# Edits to a minibinder against a Bacteroidota DUF4440 protein

The target is a DUF4440 domain-containing protein from Bacteroidota.

Target sequence: MKNKLRLLLVSGLSFFMACTPRLNADTPVSAKAAVRQVLEEQAACWSRGDLECYMQGYWQSDSLLFIGSRGLTYGWQQTLENYRRSYPDPAAMGTLRFDLKEVKELSPETMLVVGKWHLAREASKGDLEGHFSVIFRKFADGWKIVADHSS

Starting binder sequence: SQEEREREMLEMARLIYEFMSSEEGGFSEEEVREAIMSMIEFYASENGIESAEEIERMYEYVIRQ

Folding the sequences together gives this model.
């Protein structure tokens, strides 16, 4: 009985090891690391031409604020449609990279990120680049962009 | 011109301010102040603006009703 219990605590090392092997998956991620990961996932989605995947980084709400080259847009759906019109195919979308200049925690549930974006495209289309500022909020299902200015 | 770029930045910051301060935004006054000040300070750094008085003027422009 006690050997089973100690074996369980050593194999609770297994139980502890099950926690340990999942540390990278189940370990709390800092707010800074979490929002960097959202942006990395967005860049990957965009670069493979998957705009719906890219849009998962945004707050799915009619209240989403987006300020871009088309001006001011409210709402997740309208923002998606604007991207579809501006970038109608994968060649237009190109390969997206971010250069993050500031990642600042405003509160435990709010992050500001300021940086630069770059689209690598065919020589015939040419590259695009600009700046962005985004406000992230933490929701039950993860960090989402609630306000975005991309110039 | 630099004046045009500054005005554009301040108008964009004002849109962010109005959103964050709104009921839909739901951010605390401290979160809003920190966000707006950080955006202005980043702009100032990129443009060689070191005057605390000028940075305060930009902040007051953004938050004015």

All structures and effects on binding described here are computational predictions, not measurements.

## 1. Binder positions 15 and 27

The first mutant has phenylalanine in place of Leu15 and methionine in place of Phe27. The predicted result is a setback, so the starting design remains the template for further edits.

In helix 1, Phe15 keeps leucine's contact with target Ile67 and adds Leu72. In the loop that follows, Phe27 rests against target Thr110, Ile135, Arg137 and Val146, whereas methionine reaches only the first two. Losing the broad ring may outweigh the added contact, though neither edit is tested alone.

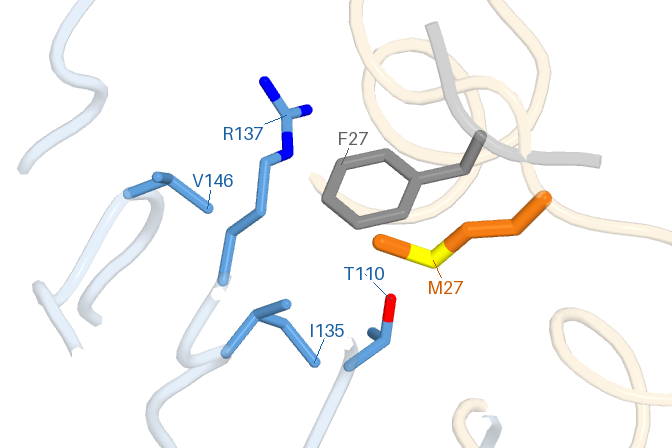
Methionine in place of binder Phe27, with the old side chain gray, the new one orange, and target Thr110, Ile135, Arg137 and Val146 blue. Dashes in these pictures mark polar contacts in a single prediction; the text follows the consensus of the predictions, so the two can differ.

## 2. Binder positions 27 and 35

With isoleucine in place of Phe27 and leucine in place of Ala35, the mutant is predicted to bind far less strongly than the template.

No reliable bound arrangement emerges. Isoleucine may cover less of the ring's site, and leucine may crowd the spot where Ala35, in helix 2, grazes target Leu106, Leu112 and Ile135.

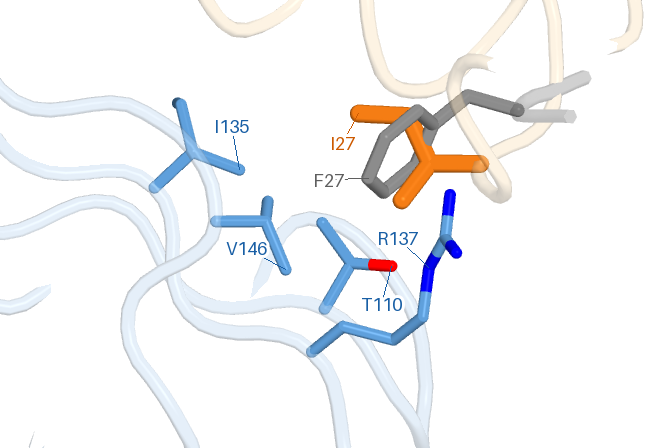
Isoleucine in place of binder Phe27, overlaid on the template's pose, with target Thr110, Ile135, Arg137 and Val146.

## 3. Binder position 25

Swapped into the template, aspartate in place of Gly25 impairs predicted binding.

The loop's backbone hydrogen bond to target Arg137 survives, but neighboring binder Glu24 loses contact with target Ser63. Aspartate forms no salt bridge with the arginine, and its charge may be poorly accommodated near target Trp59.

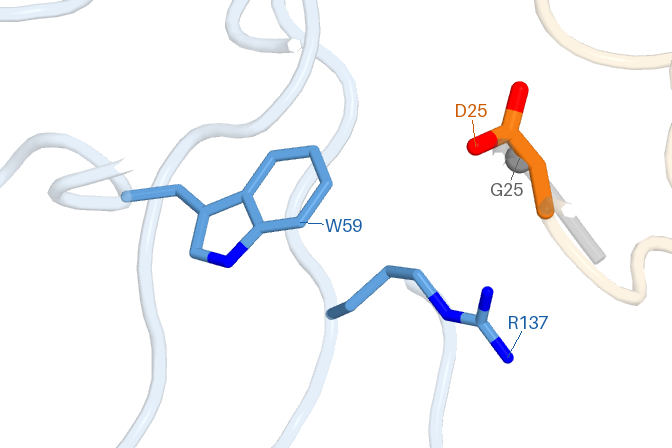
Aspartate in place of binder Gly25, with target Trp59 and Arg137.

## 4. Binder positions 27 and 34

Introducing leucine in place of Phe27 and tyrosine in place of Glu34 sharply lowers the computed affinity.

The binder's position on the target becomes uncertain. Glu34, in helix 2, only brushes target Lys104 and Leu106, so the loss of the well-seated Phe27 ring is the more obvious suspect. The bulky tyrosine could also contribute.

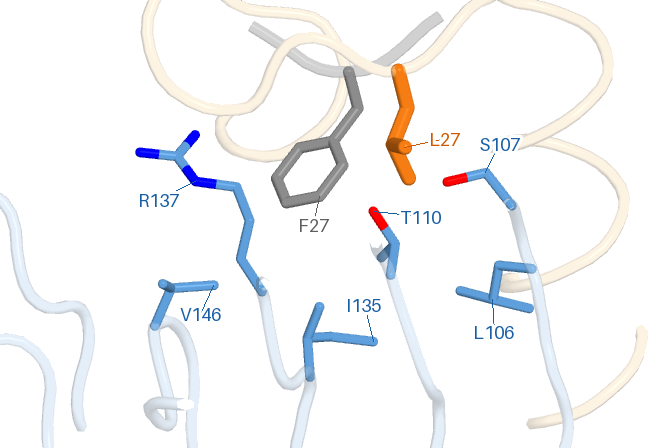
Leucine in place of binder Phe27, with target residues including Thr110, Ile135, Arg137 and Val146.

## 5. Binder position 38

As a result of glutamine in place of Ser38, predicted affinity falls steeply.

Ser38, in helix 2, hydrogen-bonds to target Lys104. Glutamine can also form hydrogen bonds, yet the mutant has no dependable docked structure. Its longer side chain probably does not fit where the helix meets the target's strands.

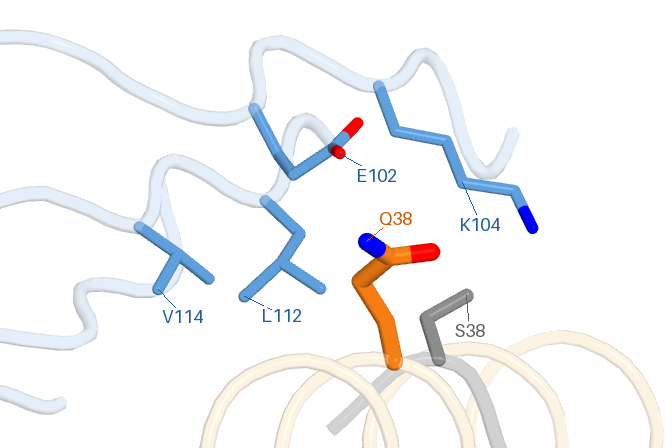
Glutamine in place of binder Ser38, with target Glu102, Lys104, Leu112 and Val114.

## 6. Binder positions 19 and 42

This mutant has leucine in place of both Phe19 and Phe42, and the computed outcome is a major setback.

In the template, Phe19 of helix 1 nestles among target Trp59, Leu65, Val146 and Ala147, while Phe42 of helix 2 lies against target Lys101 and Val114. The mutant cannot be placed with confidence. Leucine is hydrophobic but smaller, and may underfill either site.

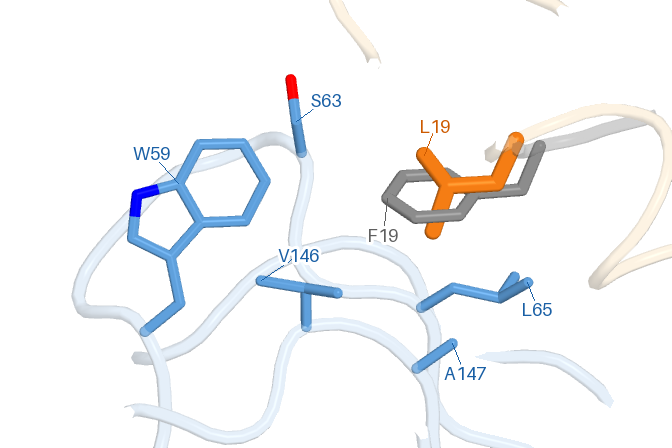
Leucine in place of binder Phe19, with target Trp59, Ser63, Leu65, Val146 and Ala147.

## 7. Binder positions 27 and 34

With glutamate in place of Phe27 and methionine in place of Glu34, modelled binding is much weaker than the template's.

No trustworthy complex is obtained. Although target Arg137 is nearby, glutamate would put a charge against target Ile135 and Val146. Every replacement of Phe27 so far accompanies a loss, which suggests a preference for the ring, but each comes with a second edit.

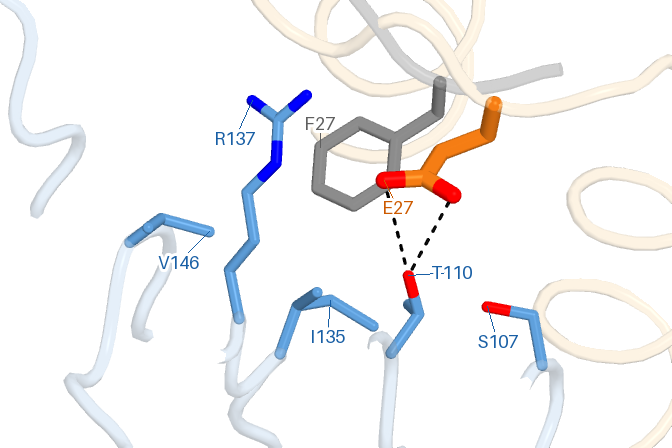
Glutamate in place of binder Phe27, with target Ser107, Thr110, Ile135, Arg137 and Val146.

## 8. Binder positions 24 and 42

Placed in the template, arginine in place of Glu24 and tryptophan in place of Phe42 weaken predicted binding.

Arg24 keeps the loop's contact with target Ser63 and adds Tyr74. Trp42 meets target Lys101 and Val114, just as phenylalanine does. These contacts do not explain the decline, and the charge reversal cannot be separated from the larger ring.

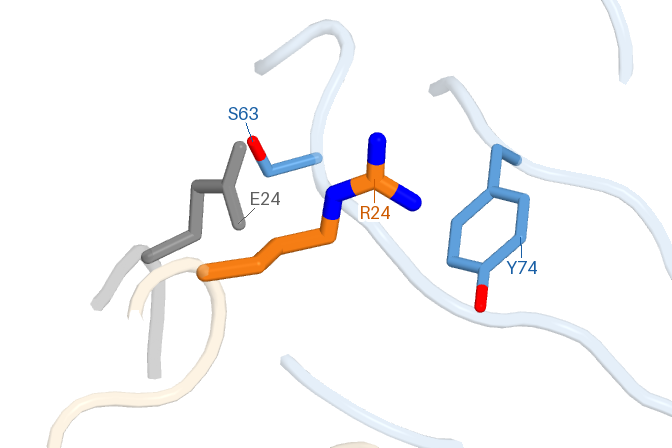
Arginine in place of binder Glu24, with target Ser63 and Tyr74.

## 9. Binder positions 9 and 39

Introducing phenylalanine in place of Met9 and isoleucine in place of Met39 greatly raises the predicted affinity. This mutant becomes the template.

Met9, in helix 1, has no consistent target contact, and Phe9 only skims target His149. Ile39 retains methionine's contact with target Leu112 and adds Ser133. Farther along helix 2, binder Phe42 now reaches target Gly115, and binder Glu46 lies against target His131 and hydrogen-bonds to it. The compact, branched isoleucine may let the helix settle closer, although Phe9 could share the credit.

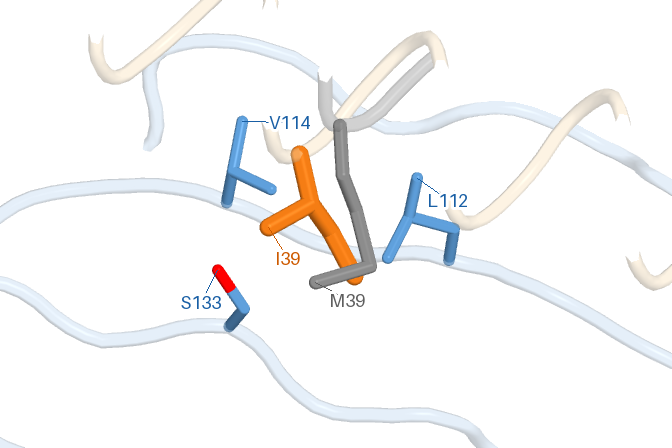
Isoleucine in place of binder Met39, with target Leu112, Val114 and Ser133.

## 10. Binder positions 19 and 35

With isoleucine in place of Phe19 and threonine in place of Ala35, computed affinity drops sharply.

The prediction settles on no clear binding mode. As with leucine, an aliphatic residue may fail to fill the ring's site around target Leu65, Val146 and Ala147. Threonine also adds bulk and a hydroxyl near target Leu106, Leu112 and Ile135, so either edit could be responsible.

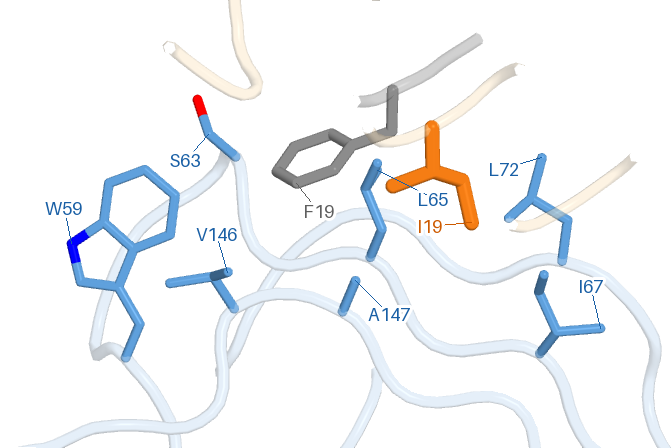
Isoleucine in place of binder Phe19, with target residues including Trp59, Leu65, Val146 and Ala147.

## 11. Binder position 20

The next mutant has phenylalanine in place of Met20, and the prediction is a severe setback.

Met20, in helix 1, touches target Ile135, and the mutant has no convincing placement on the target. Because this edit stands alone, hydrophobicity is evidently not enough here. A flexible chain probably fits a space that a rigid ring cannot.

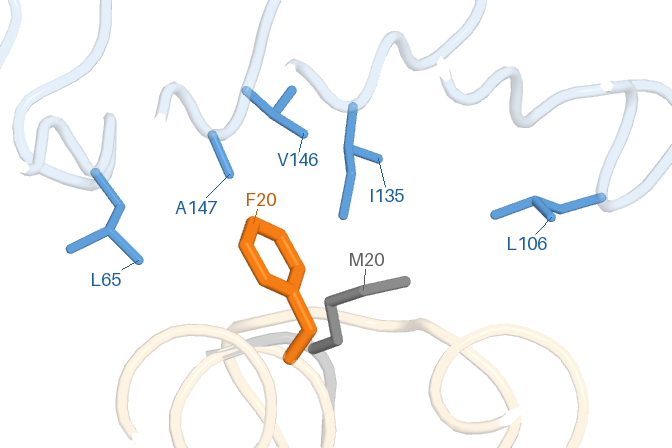
Phenylalanine in place of binder Met20, with target Leu65, Leu106, Ile135, Val146 and Ala147.

## 12. Binder positions 15 and 39

With alanine in place of Leu15 and methionine in place of Ile39, the mutant is expected to bind less strongly than the template.

Leu15 sits against target Ile67 and Leu72, while alanine makes only glancing contact with these and Leu65. Met39 keeps target Leu112 but loses Ser133. Binder Phe42 also loses target Gly115 and His131, and binder Glu24 loses its hydrogen bond to target Ser63. This fits a role for Ile39 in seating helix 2, but the shortened side chain at position 15 may matter too.

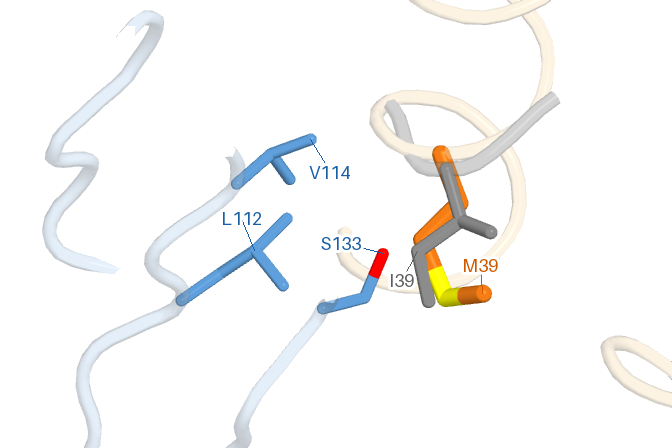
Methionine in place of binder Ile39, with target Leu112, Val114 and Ser133.

## 13. Binder position 34

Swapped into the template, arginine in place of Glu34 impairs modelled binding.

Where glutamate makes only slight contact, arginine leans on target Leu106 and hydrogen-bonds to the backbone of target Glu105 and Leu106. However, it brings a positive charge close to target Lys104. Binder Phe42 loses target Gly115, and binder Glu46 no longer nestles against target His131. Repulsion and a shifted helix plausibly cost more than the new bonds provide.

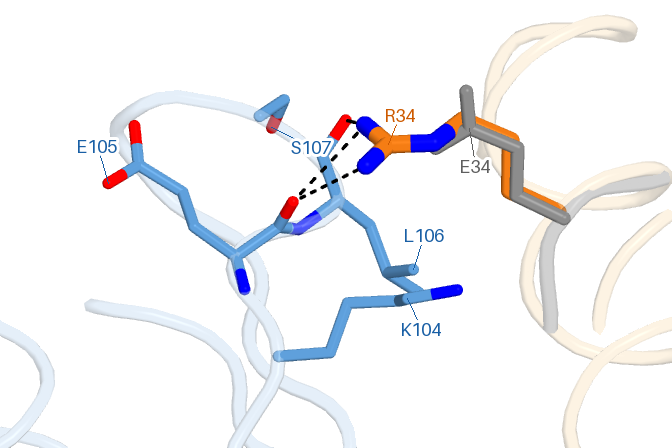
Arginine in place of binder Glu34, with target Lys104, Glu105, Leu106 and Ser107.

## 14. Binder position 25

Introducing leucine in place of Gly25 raises the predicted affinity, and the edit is carried into the template.

Leucine preserves the backbone hydrogen bond to target Arg137 and adds contacts with target Trp59, Phe139 and Val146. It appears to cover a hydrophobic patch that glycine leaves vacant, which would also explain why aspartate fares poorly here.

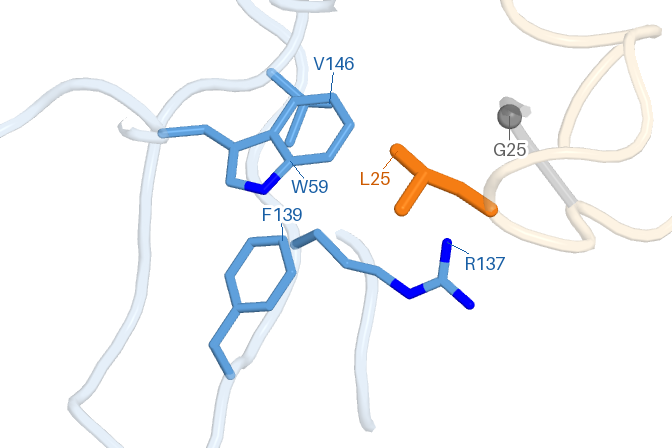
Leucine in place of binder Gly25, with target Trp59, Arg137, Phe139 and Val146.

## 15. Binder positions 24 and 25

As a result of aspartate in place of Glu24 and glycine in place of Leu25, predicted affinity decreases greatly.

Glu24 touches target Trp59 and hydrogen-bonds to Ser63, whereas the shorter aspartate does neither and merely grazes target Arg137. Gly25 keeps the backbone bond but gives up the hydrophobic patch. The drop exceeds the earlier gain from leucine, suggesting that shortening Glu24 has its own cost.

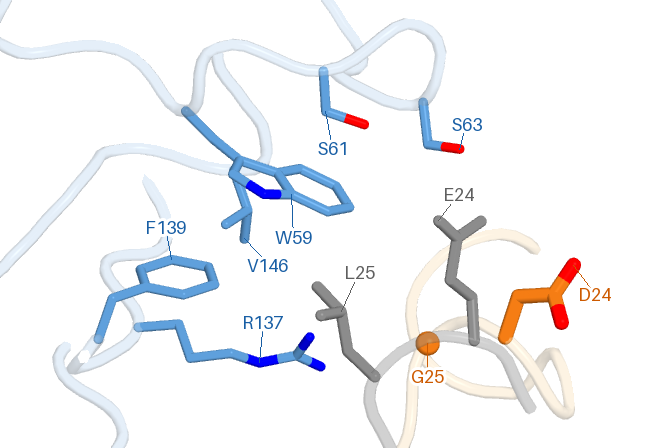
Glycine in place of binder Leu25 and aspartate in place of Glu24, with target residues including Trp59, Ser63, Arg137 and Phe139.

## 16. Binder positions 15 and 38

This mutant has isoleucine in place of Leu15 and threonine in place of Ser38. The computed result is an improvement, and both edits are kept.

Ile15 adds target Leu65 to the contacts with Ile67 and Leu72. Thr38 retains the hydrogen bond to target Lys104 and now also presses against that residue and Leu112. Unlike glutamine, it adds only a methyl group and keeps the hydroxyl near the backbone. Either edit, or both, may supply the gain.

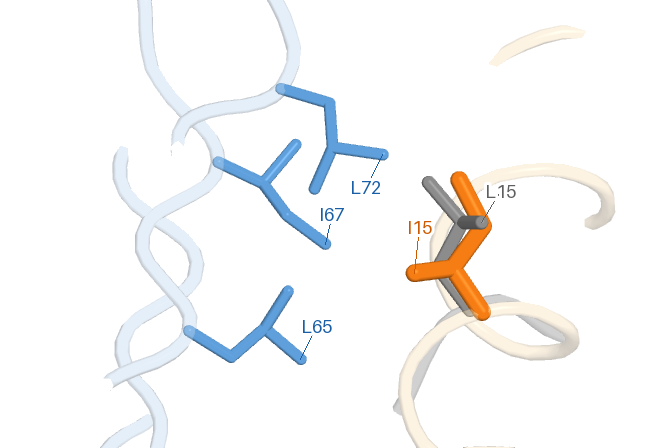
Isoleucine in place of binder Leu15, with target Leu65, Ile67 and Leu72.

## The final design

Mutant 16 is the best design overall and is predicted to bind far better than the start, with a confidently modelled interface. It carries Phe9, Ile15, Leu25, Thr38 and Ile39.

Final binder sequence: SQEEREREFLEMARIIYEFMSSEELGFSEEEVREAIMTIIEFYASENGIESAEEIERMYEYVIRQ

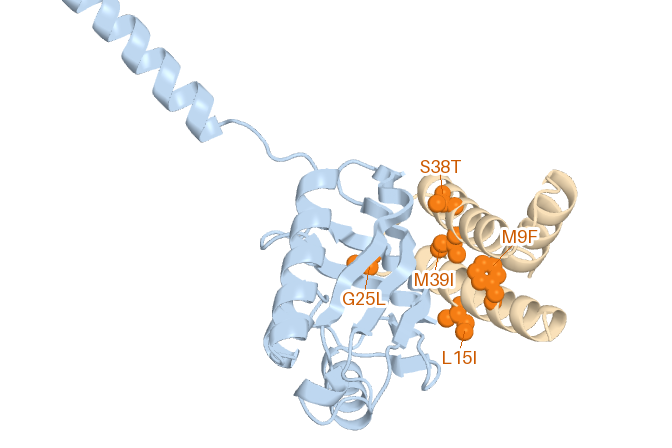
The final complex, with the target pale blue, the binder pale orange and side chains that differ from the start as orange spheres.

## What the predictions favor

On helix 1, the predictions favor hydrophobic residues of matched shape. Ile15 covers target Leu65, Ile67 and Leu72, the Phe19 ring meets target Leu65, Val146 and Ala147, and flexible Met20 touches target Ile135. Binder Met12, never varied, contacts target Ile67 and His149.

In the loop, they favor Glu24 reaching target Ser63, Leu25 against target Trp59, Phe139 and Val146, and Phe27 over target Thr110 and Ile135.

On helix 2, they favor a small residue at 35, a short hydroxyl-bearing one at 38 for target Lys104, isoleucine at 39 against target Leu112 and Ser133, and phenylalanine at 42. Two unedited binder glutamates add polar contacts: Glu31 hydrogen-bonds to target Ser107 and Thr110, while Glu46 bonds to target His131 and forms a salt bridge with Lys116.

Single edits argue against phenylalanine at binder position 20, aspartate at 25, arginine at 34 and glutamine at 38. Paired edits argue, less firmly, against replacing the rings at 19, 27 and 42, shortening position 15 or 24, or enlarging Ala35.